# Mutating an antibody Fv against a PadR family regulator

The target is a PadR family transcriptional regulator from Actinoplanes, possibly just one domain of the protein. The modelled site combines helical surfaces near its N-terminus with a loop carrying both acidic and basic side chains.

Target sequence: MPEPTLLILTALSAQPLHGYGIVQSVLLLSGGEVKLRPGLLFGALDRLDQQGLIAVDREDEVGGRVRRYYRLSDRGAAVLAAQPRPRATVAVRPSLAGGAA

Starting antibody Fv: VH: QVQLVQSGAEVKKPGASVKVSCKASGYTFNTLNISWVRQAPGQGIEWMGWIIALVGLTNYAQKVQGRVTMTTDRSTSTAYMDLRSLRSDDTAVYYCARNLGGLSSDSDYYQAKQVWGQGTTVTVSS VL: DVVMTQSPLSLPVTLGQPASISCRSSQSLLEDDGDTDLNWFQQRPGQSPRRLIYKASNRASGVPDRFSGSGSGTDFTLKISRVEAEDVGFYYCMQTLGRTRTFGGGTKVEIK

Computed backbone of the complex, before any changes:
Amino acid sequence: MPEPTLLILTALSAQPLHGYGIVQSVLLLSGGEVKLRPGLLFGALDRLDQQGLIAVDREDEVGGRVRRYYRLSDRGAAVLAAQPRPRATVAVRPSLAGGAA
Amino acid sequence: QVQLVQSGAEVKKPGASVKVSCKASGYTFNTLNISWVRQAPGQGIEWMGWIIALVGLTNYAQKVQGRVTMTTDRSTSTAYMDLRSLRSDDTAVYYCARNLGGLSSDSDYYQAKQVWGQGTTVTVSS
Amino acid sequence: DVVMTQSPLSLPVTLGQPASISCRSSQSLLEDDGDTDLNWFQQRPGQSPRRLIYKASNRASGVPDRFSGSGSGTDFTLKISRVEAEDVGFYYCMQTLGRTRTFGGGTKVEIK
């Protein structure tokens, strides 16, 4: 599985997130070693959506701007669960969680 | 506070392997993200790679690709760097470090604090 | 990989005087979010390296304000406004663009 895909799916496995929340979660999950630039992020999100691995969860309005939240689809969850990896609980600070802002 | 404690010095013959350990302590989240660098005598610092334990992702410098494996053991909070087919020019002090990248924007992210191990001297001689 | 070139390789300095170290990258380190992925490290004799500067110009916690970083794009400078005896050692720039890291060749700072 390509690197940004695995980290993005892992971030979304905890909760739906908007783009900035995904960037912060991936930065946390990588211990500060991976930062997704906007072009890379939205290109990856478009690809994952087309593949049916993620979907738009909701859109809301924050400060007059539409904010799009993504969620892990059932297919995306299955793909992530099939990955060989160490047992871990995703550790996400509340300020990074979508809808917790 | 976070500390990284490395295994002791090693003397190896060419063609052998070495496995350096890096034990993390003081961690409140069970994530182990470690970078490895080395420094040959009288030389500058050379980056070898990093591992993101949570998802098992690794990235290696091209010079050592194919000869290095980085792993973690979450039950012991220990990272490992295994370097195979040793040559005399692998003689160096090997360091593990947390958050080598410095991509976190502030010190308020308490797991983003940079921490270095004490170094492990590996000598490769015939 | 991004190539990092430091100059000078050796920098003899006089106590109390300013010092300047240059670093050049083979491609821009500027990200589209405005961050510049350039770090500076100090390694004192017999010690592990420590980060002085991150994102080209931000001092790491505990670093004296006589250290400053500047530059963007491909050209970067570390300055020490007034060199002290404890500043002896090696200095390295390091890029963090993408997934890899590359250190510059290093600059040895020593007292004349």

All structures and binding outcomes here come from computation, and none has been measured. Antibody residues carry H: (heavy chain) or L: (light chain) and are numbered sequentially along each chain, not by an antibody scheme. Target residues have no prefix.

In the starting model, CDR-H2 lies against L6, L7 and T10. Both chains converge on E33, and acidic CDR-L1 residues face K35 and R37. Each trial mutates the best design so far and is compared with it.

## 1. H:Y110L, L:E31D, L:D33Y and L:L97Q

These mutations are expected to help binding, and all are kept. L:D33 only grazed K35, whereas L:Y33 packs against Y20, V23, K35 and P38 and hydrogen-bonds to the L36 backbone. As the pose shifts, L:D31 pairs with K35, and L:D32 takes over the R37 salt bridge from the former L:E31. Positions H:110 and L:97 make no steady contact. A ring covering a largely nonpolar patch plausibly drives the gain, though it is not tested alone.

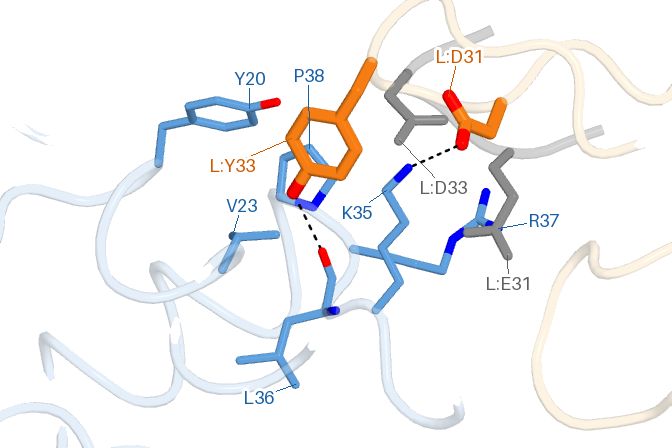
L:D33Y and L:E31D near Y20, V23, K35, R37 and P38, with old side chains gray, new ones orange and target residues blue. In every panel, a dashed line is a polar contact in that particular model; only those that persist from model to model count as bonds in the text.

## 2. H:N33I and H:Y109A

The predicted effect is strongly negative, and the pair is dropped. The model cannot place this variant reliably. H:N33 in CDR-H1 had hydrogen-bonded to the L29 backbone beside S30 and G31, which an isoleucine side chain cannot do. Alanine also removes the ring that touched V92, so either loss could matter.

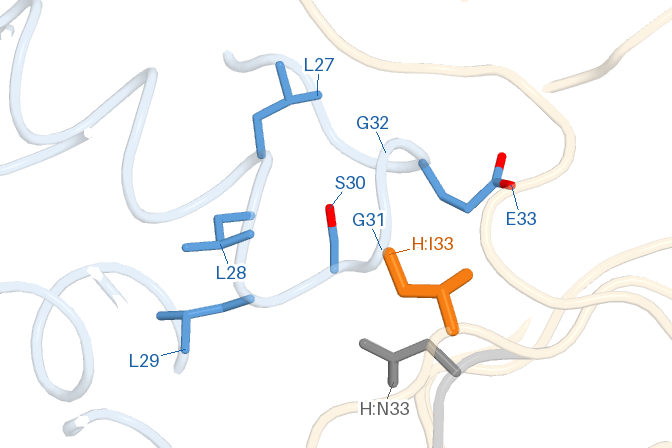
H:N33I beside L29, S30 and G31, with the variant overlaid on the earlier pose.

## 3. H:G102T and L:R99Y

This pair is expected to help and is carried forward. In CDR-L3, L:Y99 keeps the arginine's contact with V34 and extends to M1 and P2, nonpolar partners that suit a ring. H:W50, H:L57 and H:N59 also settle against P2. In CDR-H3, H:T102 forms a backbone-to-backbone hydrogen bond with G32, which the glycine only brushed.

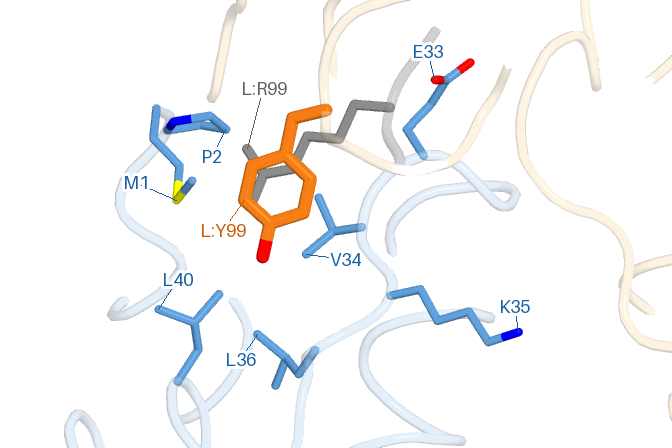
L:R99Y near M1, P2 and V34.

## 4. H:F29Q, H:L100K, H:T102G and H:Q111Y

The predicted effect is positive, so this becomes the best design so far. H:Y111 packs on G32 and hydrogen-bonds to its backbone, where glutamine had no steady contact. Restoring glycine at H:102 gives up that position's bond to G32, while H:Q29 and H:K100 have no lasting partners.

The pose moves, bringing H:N99 and H:L110 onto G31 but breaking hydrogen bonds from H:W50 and H:G101 to E33. Better coverage of the glycine pair, whose backbone is readily accessible, may outweigh those losses.

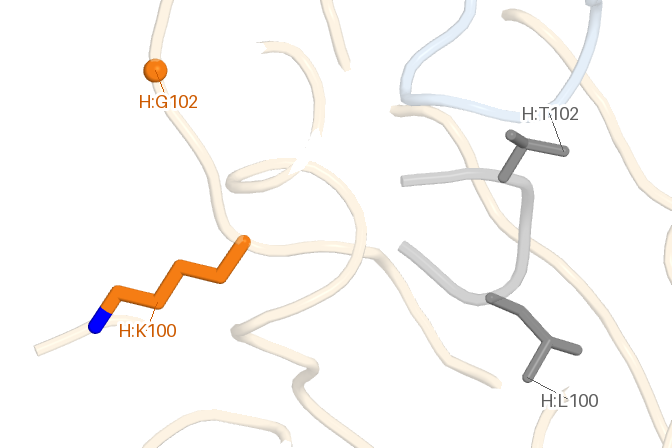
H:T102G and H:L100K, with the old binder overlaid on the new pose and no target residue close enough to draw.

## 5. H:Y109S and L:T100P

Both mutations are retained, as together they are expected to help. Neither position contacts the target steadily, before or after. Elsewhere, H:W50 regains its bond to E33, and L:Y99 switches its hydrogen bond from the backbone of K35 to that of E33. Proline may stiffen CDR-L3, but the contacts do not establish a cause.

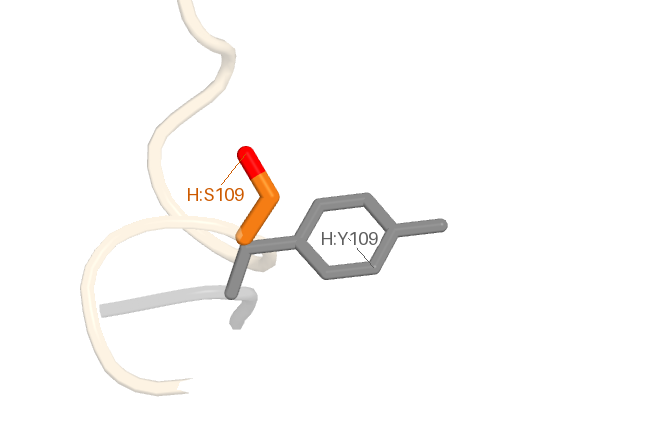
H:Y109S, with no target residue close enough to draw.

## 6. H:L57Y and L:R101N

These changes are expected to hurt and are discarded. H:Y57 keeps the leucine's contacts with P2 and L7 and adds hydrogen bonds to the E3 and L6 backbones. However, the shorter, neutral L:N101 loses the arginine's salt bridge and backbone bond to E33, while H:W50 and H:N59 leave P2. The lost charge pairing may cost more than the tyrosine adds.

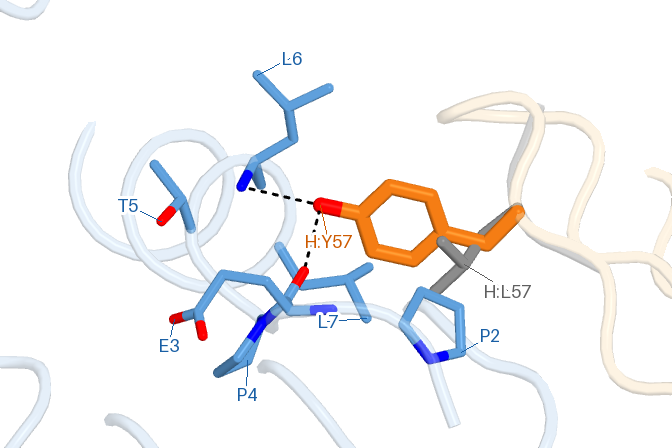
H:L57Y near P2, E3, L6 and L7, with the old binder overlaid on the new pose.

## 7. H:S35N, H:G56E, H:N59I and L:Y33V

The predicted effect is negative by a wide margin, and none is kept. H:N35 still bonds to E33, H:I59 still touches P2, and H:E56 gains contact with R85. L:V33, however, reaches only K35 and R37, giving up Y20, V23, P38 and the L36 backbone bond as the pose shifts. Valine seems too short to span this patch.

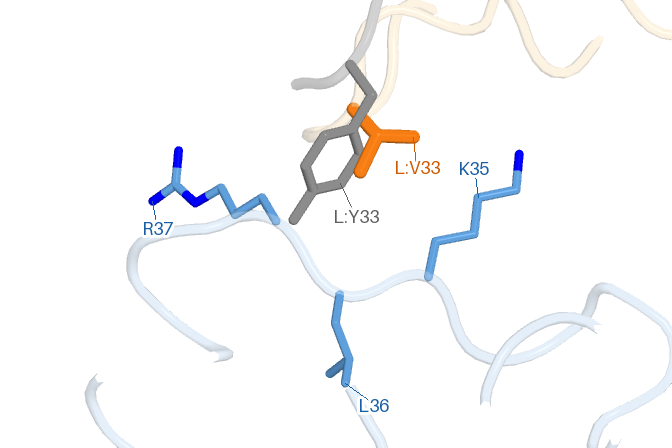
L:Y33V near K35, L36 and R37, with the old binder overlaid on the new pose.

## 8. H:L54Y and H:G56Y

Adding these CDR-H2 tyrosines is expected to hurt, so the best design so far stands. H:Y54 packs on T10, which leucine only skimmed. H:Y56 reaches P84, R85 and P86, previously beyond the glycine's grasp, and bonds to the P84 backbone. H:W50 loses its bond to E33. The contacts explain the decline poorly, though replacing glycine could strain the loop.

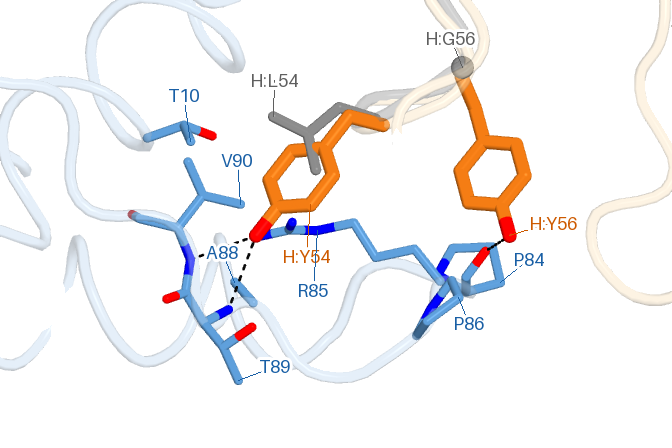
H:L54Y and H:G56Y near T10 and P84 to P86, with the old binder overlaid on the new pose.

## 9. H:W50H, H:V55I, H:L103I and H:L110H

This set is expected to hurt considerably and is dropped. H:H50 keeps the E33 hydrogen bond but lacks tryptophan's packing on P2 and V34. H:I103 loses L29, H:H110 trades L27 for G32, and H:I55 stays on L6 and L7. The shifted pose gains hydrogen bonds elsewhere, which apparently do not replace the lost nonpolar packing.

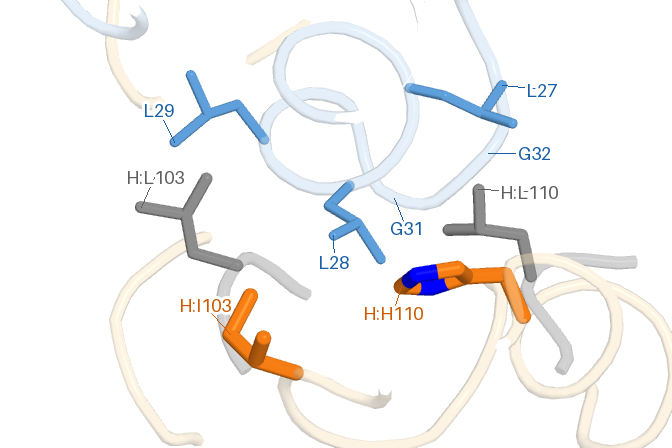
H:L110H and H:L103I near L27, L28, L29, G31 and G32.

## 10. H:L57I, H:N99E, H:S105D and H:S107R

The predicted effect is sharply negative, and the variant is set aside. No dependable pose emerges. Previously, H:L57 lay on P2 and L7, H:N99 bonded to the G31 backbone, H:S105 grazed L28 and H:S107 bonded to Q24. Putting charges into these neutral CDR-H3 contacts may be disruptive, particularly an acid near E33, but no single cause is isolated.

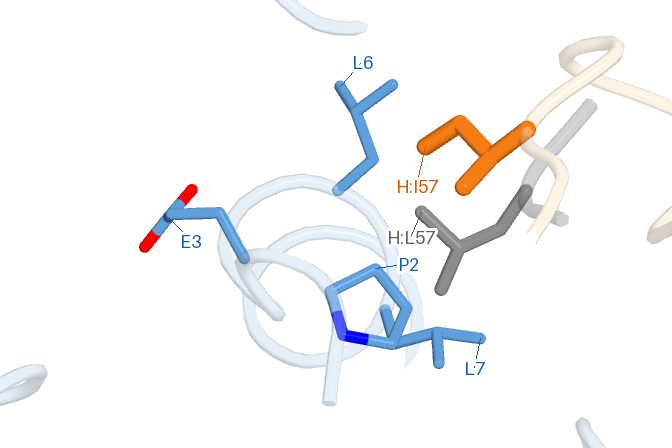
H:L57I near P2, E3, L6 and L7, with the variant overlaid on the earlier pose.

## 11. H:V55M and L:Y33Q

Together these are expected to hurt badly, and neither is adopted. H:M55 preserves the valine's contacts with L6 and L7. L:Q33 merely brushes V23 and Q24, losing the tyrosine's packing and backbone bond. The pose shifts, and L:D35 parts from K35. As in trial 7, the ring's broad surface is the likelier loss.

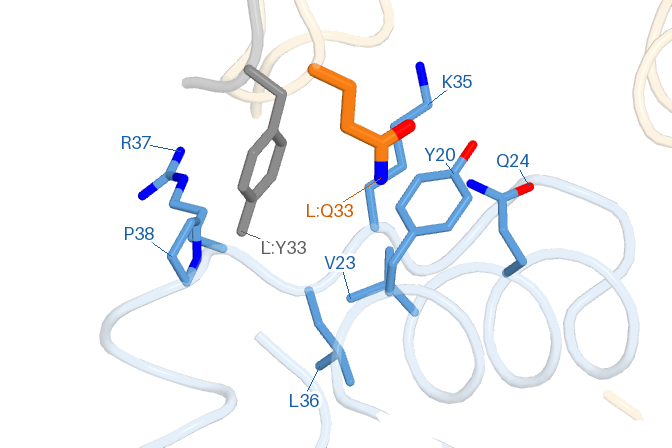
L:Y33Q near Y20, V23, Q24, K35 and P38.

## 12. H:L54I and H:L103Q

The predicted effect is roughly neutral, and the best design so far is unchanged. H:I54 exchanges glancing contacts with T10, L29 and R85 for packing on A88. H:Q103 lets go of L29, and H:W50 loses its E33 bond. Those contacts therefore seem dispensable, unless the isoleucine offsets their loss.

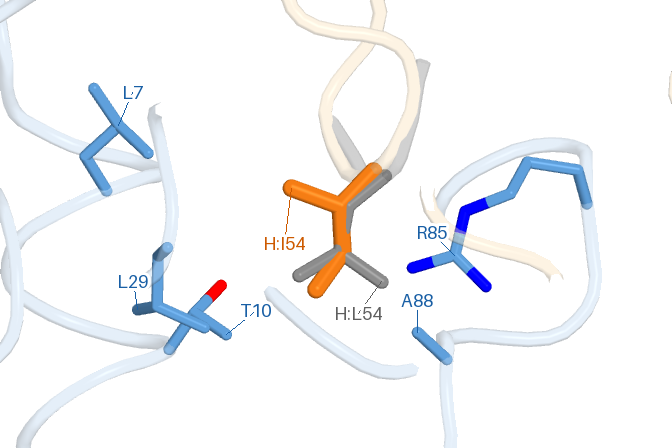
H:L54I near T10, L29, R85 and A88.

## 13. H:N33R and H:Y111P

A large negative effect is predicted, so both are dropped. The complex has no well-defined pose. Arginine is probably too long to reproduce the asparagine's fit against S30 and the L29 backbone. Proline cannot donate a hydrogen bond to G32 as the tyrosine did, and it may also distort CDR-H3.

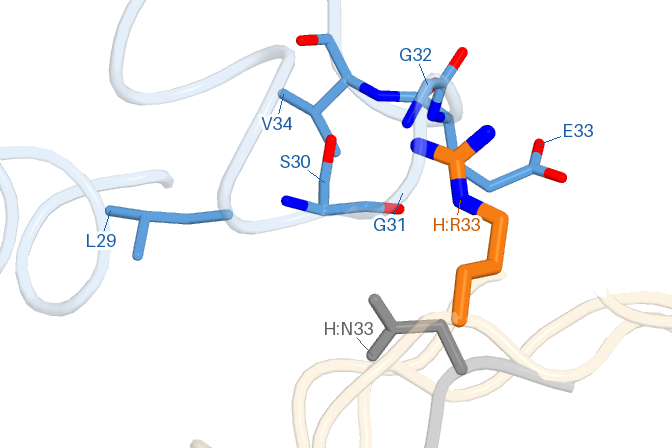
H:N33R beside L29, S30 and G31, with the variant overlaid on the earlier pose.

## 14. L:Y33R and L:D37Y

These CDR-L1 mutations are expected to hurt greatly and are not kept. L:R33 retains only Y20 from the tyrosine's patch. L:Y37 packs on K35 but cannot form the aspartate's salt bridge, and the L:D32–R37 and L:D35–K35 bridges also disappear. A less acidic loop is probably a poorer match for this basic stretch.

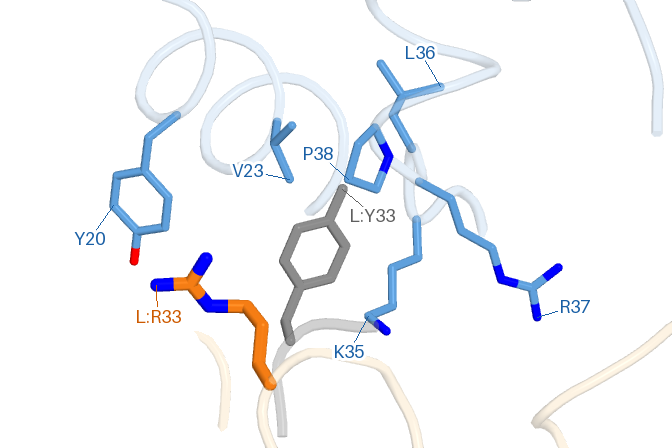
L:Y33R near Y20, V23, K35, R37 and P38.

## 15. H:L103F and L:Y99S

The predicted effect is negative, and the pair is discarded. H:F103 contacts V90 instead of L29. The small L:S99 loses both M1 and the E33 backbone bond, and H:W50 again loses its bond to E33. Since trial 12 tolerates losing the same heavy-chain contacts, removing L:Y99 is the more plausible cause.

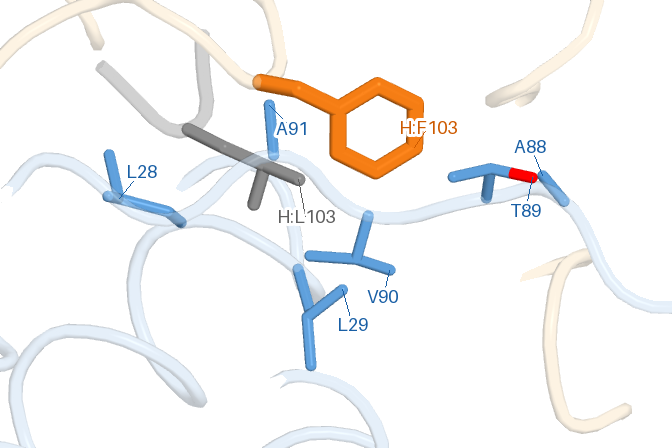
H:L103F near L29 and V90.

## 16. H:N33Q, H:W50V, H:T58W and H:Y111T

This combination is expected to hurt severely and is dropped. Its placement on the target is uncertain. Valine and threonine remove the rings that covered P2, E33, V34 and G32, while tryptophan adds bulk where H:T58 only skimmed P2. Glutamine keeps the amide of H:N33, but its extra length may misalign the bond to L29.

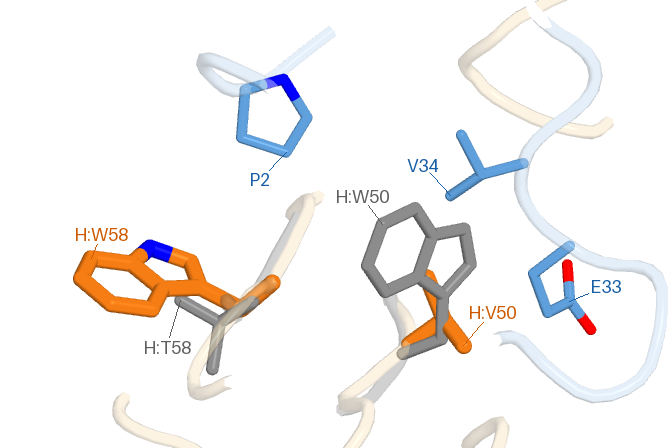
H:T58W and H:W50V near P2, E33 and V34, with the variant overlaid on the earlier pose.

## 17. H:W50H, H:I52L, H:V55F and H:T58Y

The predicted effect of these CDR-H2 mutations is heavily negative, and none is retained. H:F55 extends beyond L6 and L7 to T10 and L29, while H:L52 trades L7 for E33. H:H50 again holds E33 without P2 or V34, and in the shifted pose both H:Y58 and H:N59 are off P2. The parallel with trial 9 points to lost tryptophan packing, although H:V55 changes in both.

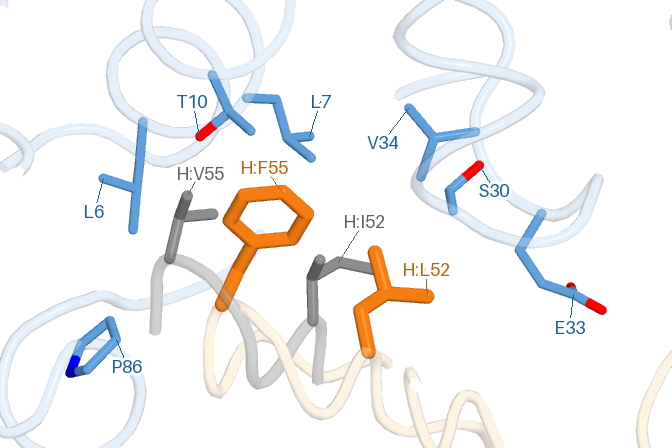
H:V55F and H:I52L near L6, L7, T10, S30 and E33.

## 18. H:N33Y, H:S105F, H:Y111T and L:D32Q

These mutations are expected to hurt markedly and are discarded. The model finds no convincing arrangement of the complex. Large rings replace small residues beside L29, S30 and L28, threonine replaces the tyrosine on G32, and neutral L:Q32 cannot keep the R37 salt bridge. Crowding and lost polar contacts could both contribute.

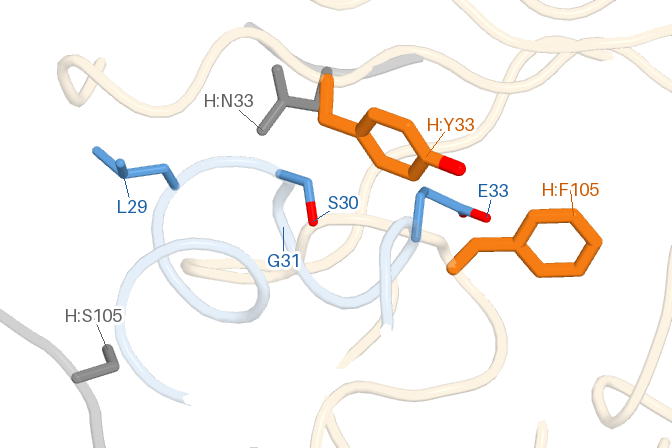
H:N33Y and H:S105F near L29, S30, G31 and E33, with the variant overlaid on the earlier pose.

## What this target wants from a binder

The best design overall comes from trial 5. It has a confidently modelled interface and is predicted to bind far better than the start. It carries H:F29Q, H:L100K, H:Y109S, H:Y110L, H:Q111Y, L:E31D, L:D33Y, L:L97Q, L:R99Y and L:T100P.

Final design: VH: QVQLVQSGAEVKKPGASVKVSCKASGYTQNTLNISWVRQAPGQGIEWMGWIIALVGLTNYAQKVQGRVTMTTDRSTSTAYMDLRSLRSDDTAVYYCARNKGGLSSDSDSLYAKQVWGQGTTVTVSS VL: DVVMTQSPLSLPVTLGQPASISCRSSQSLLDDYGDTDLNWFQQRPGQSPRRLIYKASNRASGVPDRFSGSGSGTDFTLKISRVEAEDVGFYYCMQTQGYPRTFGGGTKVEIK

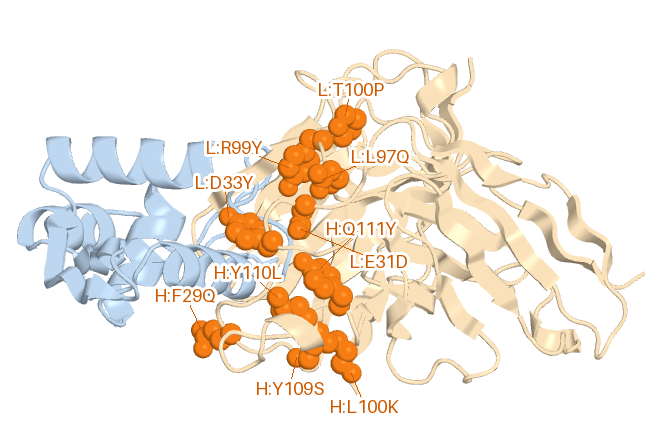
The final complex, with the target pale blue, the binder pale orange and side chains that differ from the start as orange spheres.

Every trial changes several residues, so individual roles remain inferences. The predictions favor aromatic side chains that both pack and hydrogen-bond: L:Y33 across Y20, V23, L36 and P38, L:Y99 at M1 and E33, H:W50 over P2, E33 and V34, and H:Y111 on G32.

They also favor complementary charges, with L:R101 meeting E33 alongside the neutral H:S35, and aspartates at L:31, L:32, L:35 and L:37 facing K35 and R37. Compact polar residues suit H:33, H:99 and H:107, against the L29 and G31 backbones and Q24. Aliphatic residues at H:52, H:55, H:57 and H:110 cover the leucine-rich helices, while H:54 and H:103 appear more tolerant.

The predictions argue against removing those rings, neutralizing the charge pairs or adding bulk to CDR-H2 simply to gain contacts. Replacing H:N33 looks especially risky, since every variant that does so lacks a reliable pose.